# Mutating a minibinder against an archaeal DUF302 protein

The target was a DUF302 domain-containing protein from Archaea.

Target sequence: MYGHKKQIDAGFEETVSRTKEALKAEGFGILTEIDVKATLKKKLDVEWDKYIILGACNPPFAYKALQAEKEIGLMLPCNVIVYEESGRVFVSAILPTQAMGMIDNPELKDIAVQVEEKLKKTIDNV

Starting binder sequence: SLNVSPLTRLQIMLALQRARRFVQMFGGPEDLAFDDDPDFPDAPVRFNLDFLGGDPDAIRLLRREFRRQFLGIDDQ

Structure prediction before any mutation:
């Protein structure tokens, strides 16, 4: 499982707001928001449930990660999603240690563990 | 002339890189907007300005780079 997922007993819009605040509390800036429902409607004329992708960045960790391995830029910023499914709302954050697979760079692995701990704490505090 | 920290410049770079990848996949700068922009209310991808902390130089840098990279406008 590449994400840390939690069901939230609140509406979609409230959950998005709480997710942003929880990210900020752990030092993540929210850089971008992709509205997947709006994207699918506009580009493919497909109706979809509410789904947003947040691009989140903790700058000191992102900088250290790029210094350790320049190709990590392919994995940045970190994705955190909020979506509805069958009347329920979920929040999920990427788990860097699972998403990167067999990364043998020990400096990058240490950074990934620390970022992952902050993302888990973020989700747990939504 | 713009006084923006290296870490904030990194965040701006990552925001723009995400947006460029979206444009490459889905086709146009008309799908991008800033979250405070009234001219593009239906844009499915938004830059969140909050991470800039209200810093006018950082906001100006992000807007200038967006105009240069996606609209072909060089504001100096």
């Amino acid at each position: 499982m590449y994400g840390h997922k939690k069901q939230i007993d609140a509406g979609f819009e409230e959950t998005v707001s709480r997710t942003k605040e929880a990210l900020k509390a752990e030092g993540f800036g929210i850089l971008t928001e992709i509205d997947v429902k709006a994207t699918l409607k506009k580009k493919l004329d497909v109706e979809w449930d509410k789904y947003i992708i947040l691009g989140a960045c903790n700058p000191p960790f992102a900088y250290k990660a790029l210094q350790a391995e320049k190709e990590i830029g392919l994995m940045l910023p970190c994705n955190v999603i909020v979506y509805e499914e069958s009347g329920r709302v979920f929040v999920s954050a990427i788990l860097p240690t699972q998403a990167m697979g067999m990364i043998d760079n020990p400096e990058l692995k240490d950074i990934a563990v620390q970022v992952e701990e902050k993302l888990k704490k973020t989700i747990d505090n939504v | 002339s713009l006084n923006v920290s290296p870490l904030t410049r990194l965040q701006i770079m990552l925001a723009l890189q995400r947006a460029r990848r979206f444009v490459q996949m889905f086709g146009g700068p008309e799908d991008l907007a800033f979250d405070d922009d009234p001219d593009f209310p239906d844009a499915p991808v938004r830059f969140n300005l909050d991470f800039l902390g209200g810093d006018p130089d950082a906001i100006r840098l992000l807007r200038r780079e967006f105009r240069r990279q996606f609209l072909g406008i060089d504001d100096q």

All structures and binding effects here were model predictions, and experiments might show otherwise.

## Round 1: p.Arg18Gln

Arg18, in the binder's first helix, lay against target Thr32, Ile34 and Pro77 and hydrogen-bonded to Asn79 and the Pro77 backbone. What p.Arg18Gln did, basically, was boost predicted binding, and the variant became the current lead.

Gln18 kept target Thr32, Pro77 and the Asn79 bond, while binder Arg21 gained a hydrogen bond to the target's Leu76 backbone. A shorter, neutral side chain may have let the helix settle better while still satisfying Asn79.

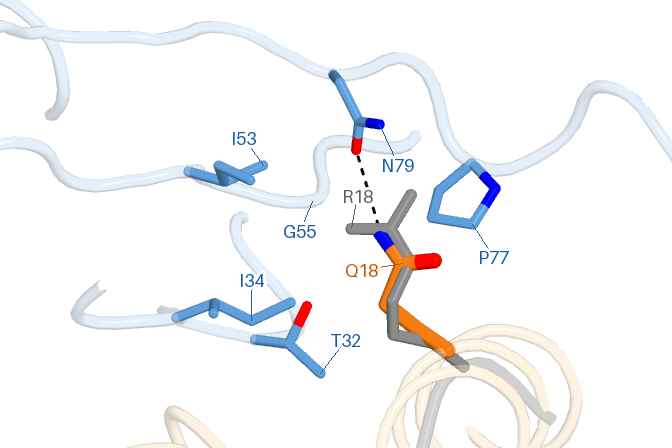
The p.Arg18Gln site, with the old side chain in gray, the new one in orange, and target residues including Thr32, Pro77 and Asn79 in blue. Throughout, dashed lines are the polar contacts of just the one model drawn; a bond that most other predictions lack is treated as absent in the text.

## Round 2: p.Leu10Trp

Binder Leu10, earlier in the same helix, rested on target Ala62, Tyr63 and Leu66. What p.Leu10Trp did to modelled binding, relative to the current lead, was reduce it sharply, and it was dropped.

No reliable bound arrangement emerged. The indole was plausibly too large for the space against this target helix.

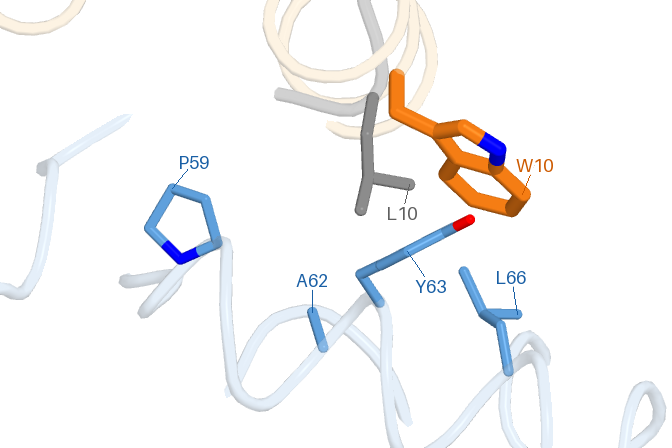
The p.Leu10Trp site with target Pro59, Ala62, Tyr63 and Leu66.

## Round 3: p.Leu14Glu

Leu14 of the binder's first helix touched target Cys57 and Leu76. Applied to this binder, p.Leu14Glu was predicted to be about neutral for binding, and leucine stayed.

Glu14 held the same partners and reached target Pro77. Its methylene groups may have replaced enough of leucine's packing to offset the cost of a charge near nonpolar residues.

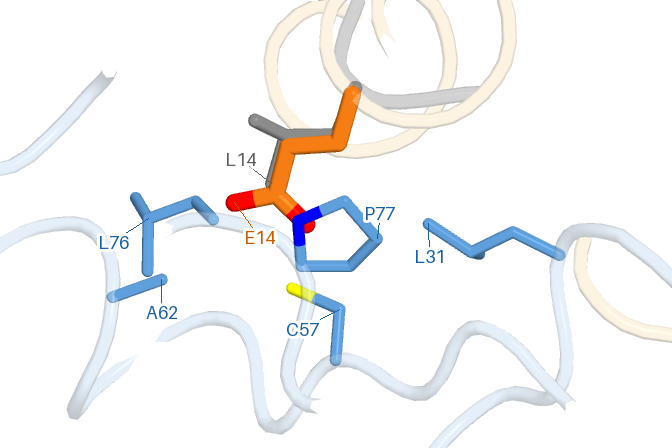
Target Leu31, Cys57, Leu76 and Pro77 around p.Leu14Glu.

## Round 4: p.Glu30Met

In the current lead, binder loop residue Glu30 formed a salt bridge with target Lys43. The prediction flagged p.Glu30Met for a possible affinity loss, and it was not kept.

Met30 only grazed target Lys42. An uncharged side chain could not replace the ion pair, which probably accounted for the decline.

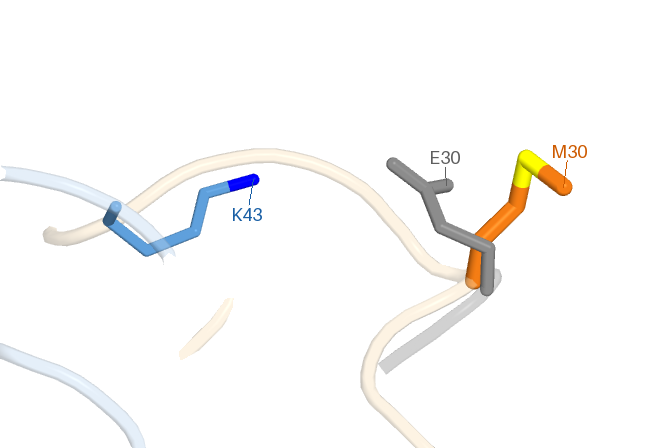
The p.Glu30Met site beside target Lys43.

## Round 5: p.Gln18Glu

Gln18 in the binder helix contacted target Thr32 and Pro77 and hydrogen-bonded to Asn79. In essence, p.Gln18Glu reduced computed binding, so glutamine remained.

Glu18 preserved the packing but lost the hydrogen bond. Glutamate has nearly the same shape as glutamine but is charged and lacks a side-chain donor, suggesting that the neutral amide mattered.

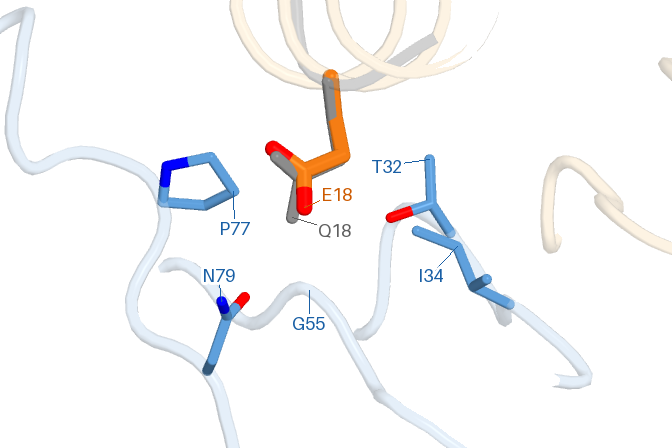
Target Thr32, Ile34, Pro77 and Asn79 around p.Gln18Glu.

## Round 6: p.Gln18Leu

Binder Gln18, still against target Thr32 and Pro77 and bonded to Asn79, was next changed to leucine. Relative to the current lead, p.Gln18Leu lowered predicted binding and was set aside.

Leu18 added contact with target Ile34, and binder Ala15 picked up target Leu31 and Thr32. However, the Asn79 bond disappeared, as did contact between binder Phe47 and target Thr32. The new contacts apparently did not make up for these losses.

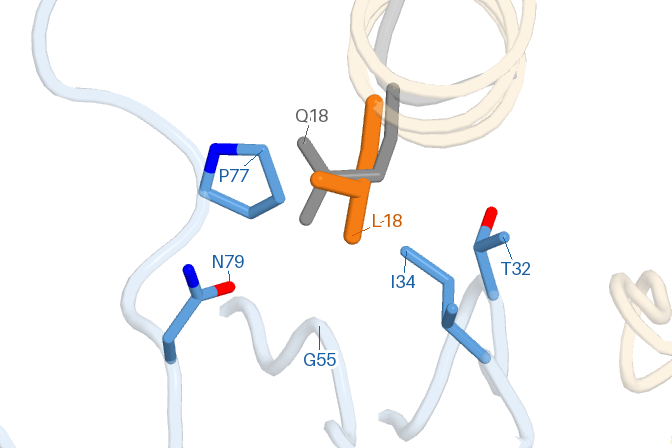
The p.Gln18Leu site with target Thr32, Ile34, Pro77 and Asn79.

## Round 7: p.Arg46His

Arg46, on the binder's second strand, paired backbone to backbone with target Glu33. In this binder, p.Arg46His was predicted to make little difference to binding, and the lead was unchanged.

His46 made the same pairing. Because the interaction ran through the main chain, the identity of the side chain probably mattered little.

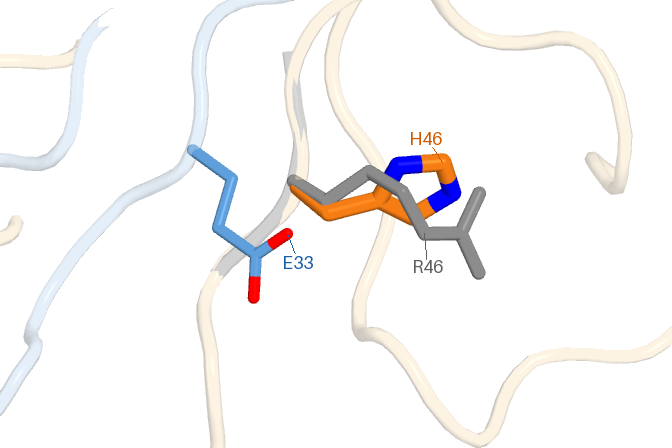
The p.Arg46His site next to target Glu33.

## Round 8: p.Leu10Pro + p.Gln17Ser

In the binder's first helix, Leu10 sat against target Ala62, Tyr63 and Leu66, and Gln17 hydrogen-bonded to the backbone of target Gly73 and Leu76. The computed flag on p.Leu10Pro + p.Gln17Ser was a possible loss of affinity, and neither mutation went forward.

Pro10 retained only Leu66, and Ser17 scarcely reached Gly73. Binder Gln11 and Leu14 also lost some packing. Proline may have distorted the helix, and serine looked too short for the backbone bonds, but their effects could not be separated.

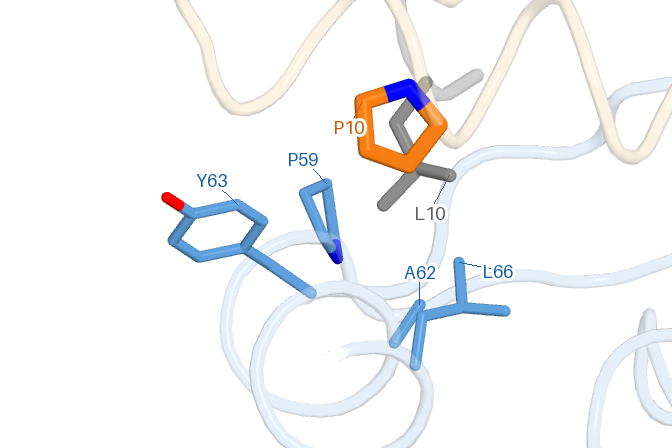
The p.Leu10Pro site with target Pro59, Ala62, Tyr63 and Leu66.

## Round 9: p.Pro44Thr

Pro44, in the loop just before the binder's second strand, shared a backbone hydrogen bond with target Asp35 and touched Ala38 and Thr39. What p.Pro44Thr did, in short, was strengthen modelled binding, and it joined p.Arg18Gln in the lead.

Thr44 kept those contacts and added a hydrogen bond to target Thr39. Threonine offers a methyl group for packing along with hydrogen-bond donors that proline lacks, which may explain the gain.

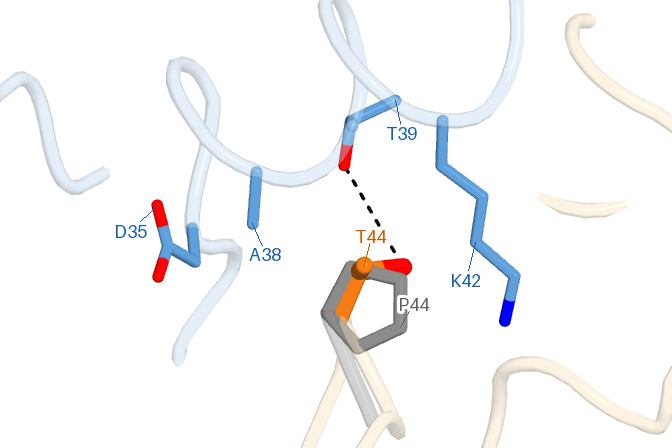
Target Asp35, Ala38, Thr39 and Lys42 around p.Pro44Thr.

## Round 10: p.Asp31Ala

Binder loop residue Asp31 leaned on target Lys42 and formed salt bridges with Lys42 and Lys43. Compared with the current lead, p.Asp31Ala greatly weakened predicted binding and was discarded.

Ala31 had no lasting contact with the target. As with binder Glu30, the likely cause was the removal of a negative charge facing these lysines.

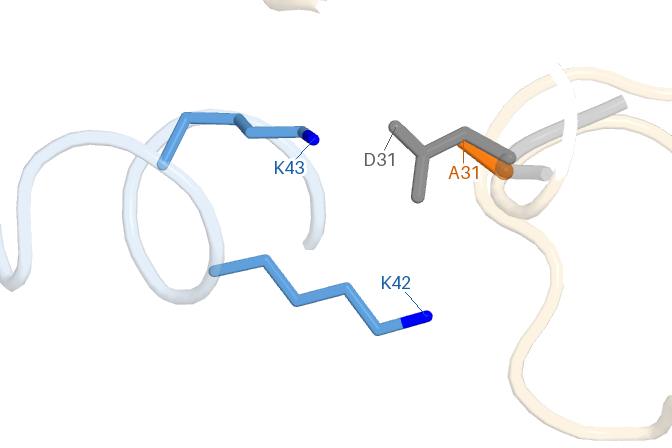
The p.Asp31Ala site with target Lys42 and Lys43.

## Round 11: p.Leu10Phe + p.Asn48His

Binder Leu10 met the target helix at Ala62, Tyr63 and Leu66. Asn48, in a binder loop, touched target Ile30, paired with the Leu31 backbone and hydrogen-bonded to Glu33. Applied together, p.Leu10Phe + p.Asn48His were predicted to be highly detrimental to binding, so the lead stood.

Phe10 traded target Tyr63 for Leu76, while His48 kept asparagine's interactions and added packing against target Lys20 and Glu33. Binder Gln11, Phe26 and Asp31 each lost some packing. Given the tryptophan result, aromatic bulk at position 10 was the likelier cause, though neither mutation was tested alone.

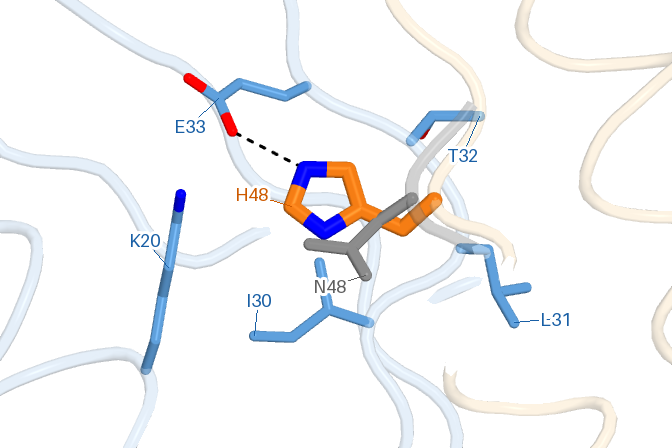
The p.Asn48His site with target Lys20, Ile30, Leu31 and Glu33.

## Round 12: p.Ala15Leu

Ala15, in the binder's first helix, lay against target Leu31. The prediction flagged p.Ala15Leu for a possible large drop in affinity, and alanine was retained.

The variant could not be placed on the target with confidence. The helix may have approached so closely here that there was room for little more than a methyl group.

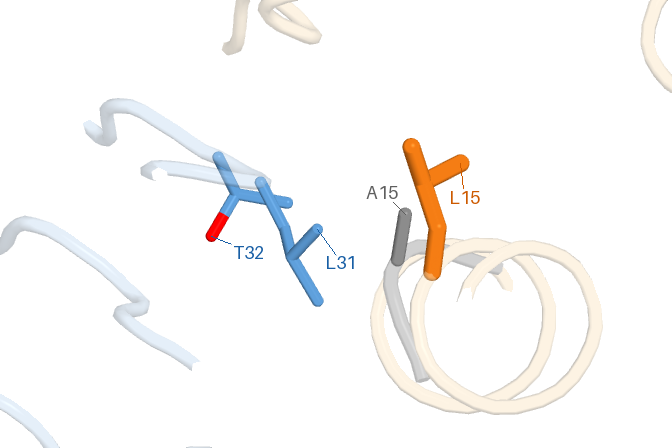
Target Leu31 and Thr32 beside p.Ala15Leu.

## Round 13: p.Val45Phe

Val45, on the binder's second strand, touched target Ile34. Basically, p.Val45Phe raised computed binding, and it was added to the lead.

Phe45 covered both Thr32 and Ile34 of the target. Binder Gln18 and Phe47 lost contact with Thr32, and Gln18 also lost its bond to target Asn79. The ring's broader packing across the target strand seemed to outweigh those losses.

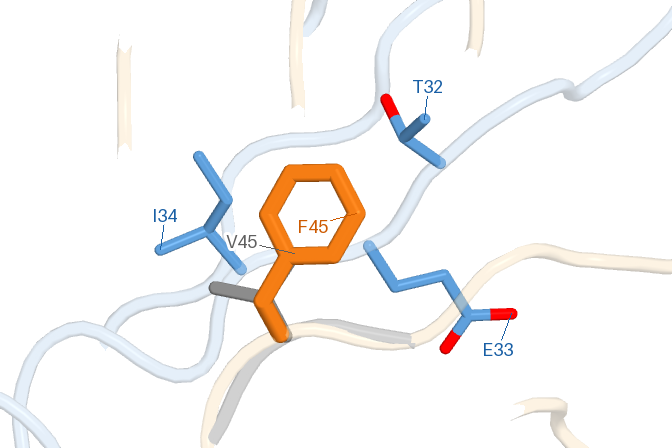
The p.Val45Phe site with target Thr32, Glu33 and Ile34.

## Round 14: p.Met25Gln

Met25, late in the binder's first helix, had no persistent target contact. What p.Met25Gln did to predicted binding, relative to the current lead, was essentially nothing, and it was not adopted.

Gln25 did not engage the target either, consistent with a position that contributed little to the interface.

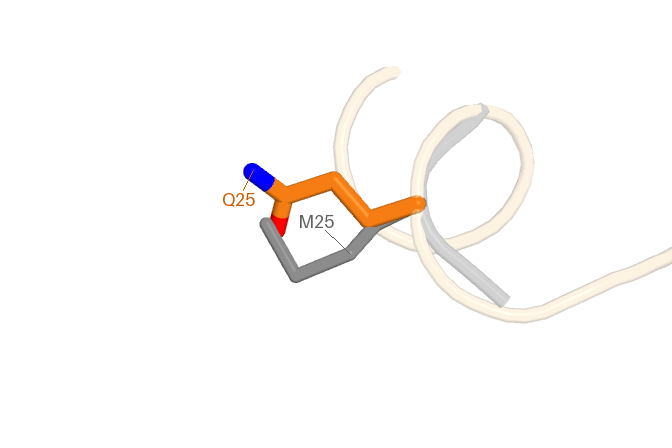
The p.Met25Gln site, with no target residue near enough to be drawn.

## Round 15: p.Phe40Arg + p.Asn48Met

Both positions lay in binder loops. Phe40 made no stable target contact, whereas Asn48 touched target Ile30 and hydrogen-bonded to Glu33 and the Leu31 backbone. Applied to this binder, p.Phe40Arg + p.Asn48Met was predicted to benefit binding, and both mutations were carried forward.

Arg40 also stayed off the target. Met48 gave up the Glu33 bond but kept the backbone pairing and lay along target Ile30, Leu31, Thr32 and Glu33. Binder Gln18 regained its bond to target Asn79, and binder Asp42 formed a salt bridge with target Lys42. Methionine's flexible packing, a loop shift around Arg40, or both could have helped, so neither mutation could be credited alone.

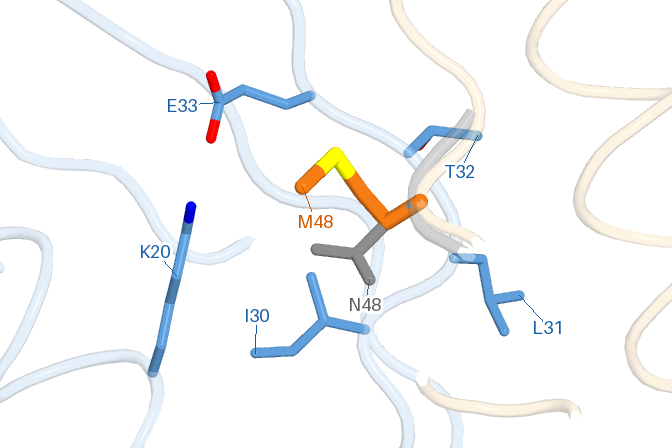
The p.Asn48Met site with target Lys20 and Ile30 through Glu33.

## Round 16: p.Arg21Tyr

From the binder's first helix, Arg21 hydrogen-bonded to the backbone of target Gly73, Leu74 and Leu76. The modelled flag on p.Arg21Tyr was a possible affinity loss, so arginine stayed.

Tyr21 found no steady partner, and the salt bridge from binder Asp42 to target Lys42 was lost. A rigid ring bearing a hydroxyl probably could not reach the backbone carbonyls as arginine's long, donor-rich side chain had.

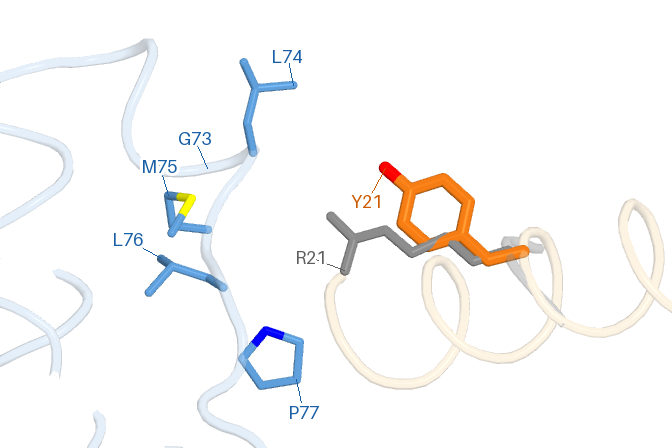
Target Gly73 through Pro77 around p.Arg21Tyr.

## Round 17: p.Phe45Met

Phe45 on the binder strand spanned target Thr32 and Ile34. What p.Phe45Met did, put simply, was cut predicted binding severely, and the lead kept phenylalanine.

The modelled complex was too uncertain for its contacts to be read. Both valine and phenylalanine had supported a defined interface, so methionine's greater flexibility, rather than its size, may have been the problem.

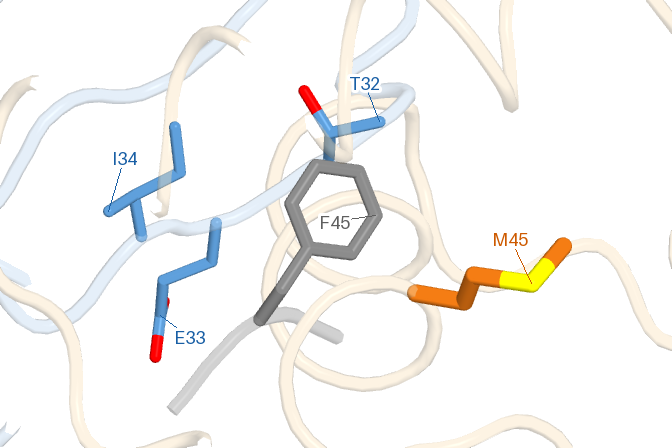
The p.Phe45Met variant laid onto the earlier design's pose, with target Thr32, Glu33 and Ile34.

## Round 18: p.Phe22Val

Phe22, in the binder's first helix, pressed against target Ile34 and Thr39. Relative to the current lead, p.Phe22Val reduced expected binding by a wide margin and was not taken up.

No dependable binding geometry was found. Valine was probably too short to fill the ring's place, and its branched shape is also less suited to a helix.

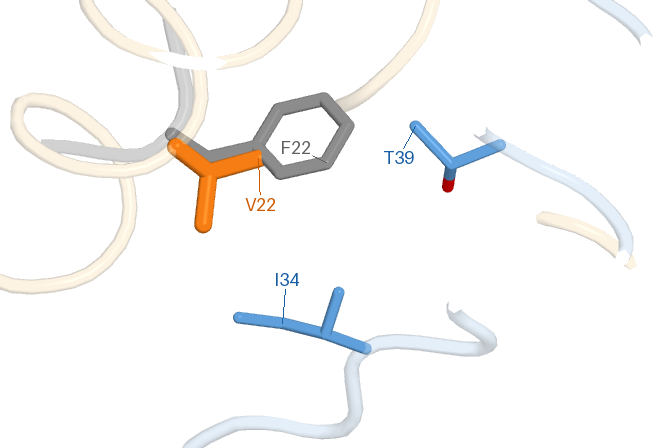
The p.Phe22Val site with target Ile34 and Thr39.

## The resulting design

The best design overall came from round 15 and carried p.Arg18Gln + p.Phe40Arg + p.Pro44Thr + p.Val45Phe + p.Asn48Met. It was predicted to bind far better than the starting binder, and its interface was modelled with confidence.

Final binder sequence: SLNVSPLTRLQIMLALQQARRFVQMFGGPEDLAFDDDPDRPDATFRFMLDFLGGDPDAIRLLRREFRRQFLGIDDQ

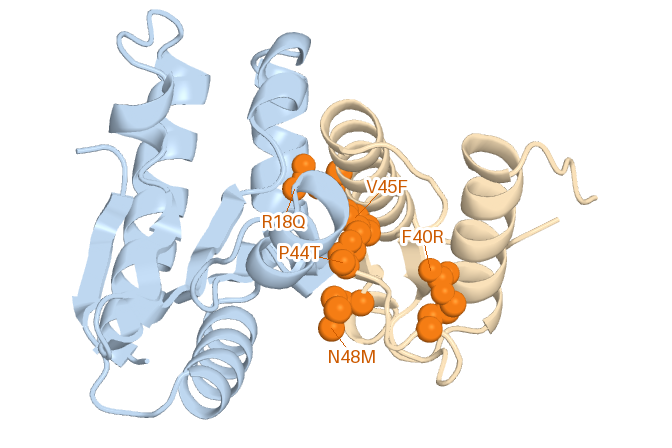
The whole final complex, with the target in pale blue, the binder in pale orange and the side chains that differ from the start as orange spheres.

## What the predictions favored for this target

Along the binder's first helix, the predictions favored nonpolar side chains of closely matched size: Leu10 against target Ala62, Tyr63 and Leu66, a small Ala15 near target Leu31, and a large Phe22 over target Ile34 and Thr39. Facing the target's Gly73 to Asn79 stretch, they favored hydrogen-bond donors, namely Arg21, Gln18 and, less certainly, Gln17. At position 18, glutamine outperformed arginine, glutamate and leucine.

Along target Ile30 to Asp35, the favored arrangement combined backbone pairing from binder positions 44, 46 and 48 with side-chain packing, notably from an aromatic ring at 45. Threonine was preferred to proline at 44, although its hydrogen bond to target Thr39 was absent from the final model. Met48 fitted this pattern but was tested only alongside Arg40. Opposite target Lys42 and Lys43, the predictions favored acidic binder residues, Asp31 above all and also Glu30.

Binder positions 14, 25 and 46 tolerated the substitutions tried, without predicted gain. The changes to avoid were added bulk at 10 or 15, probably proline at 10, tyrosine at 21, a small residue at 22, methionine at 45, and loss of the negative charge at 30 or 31.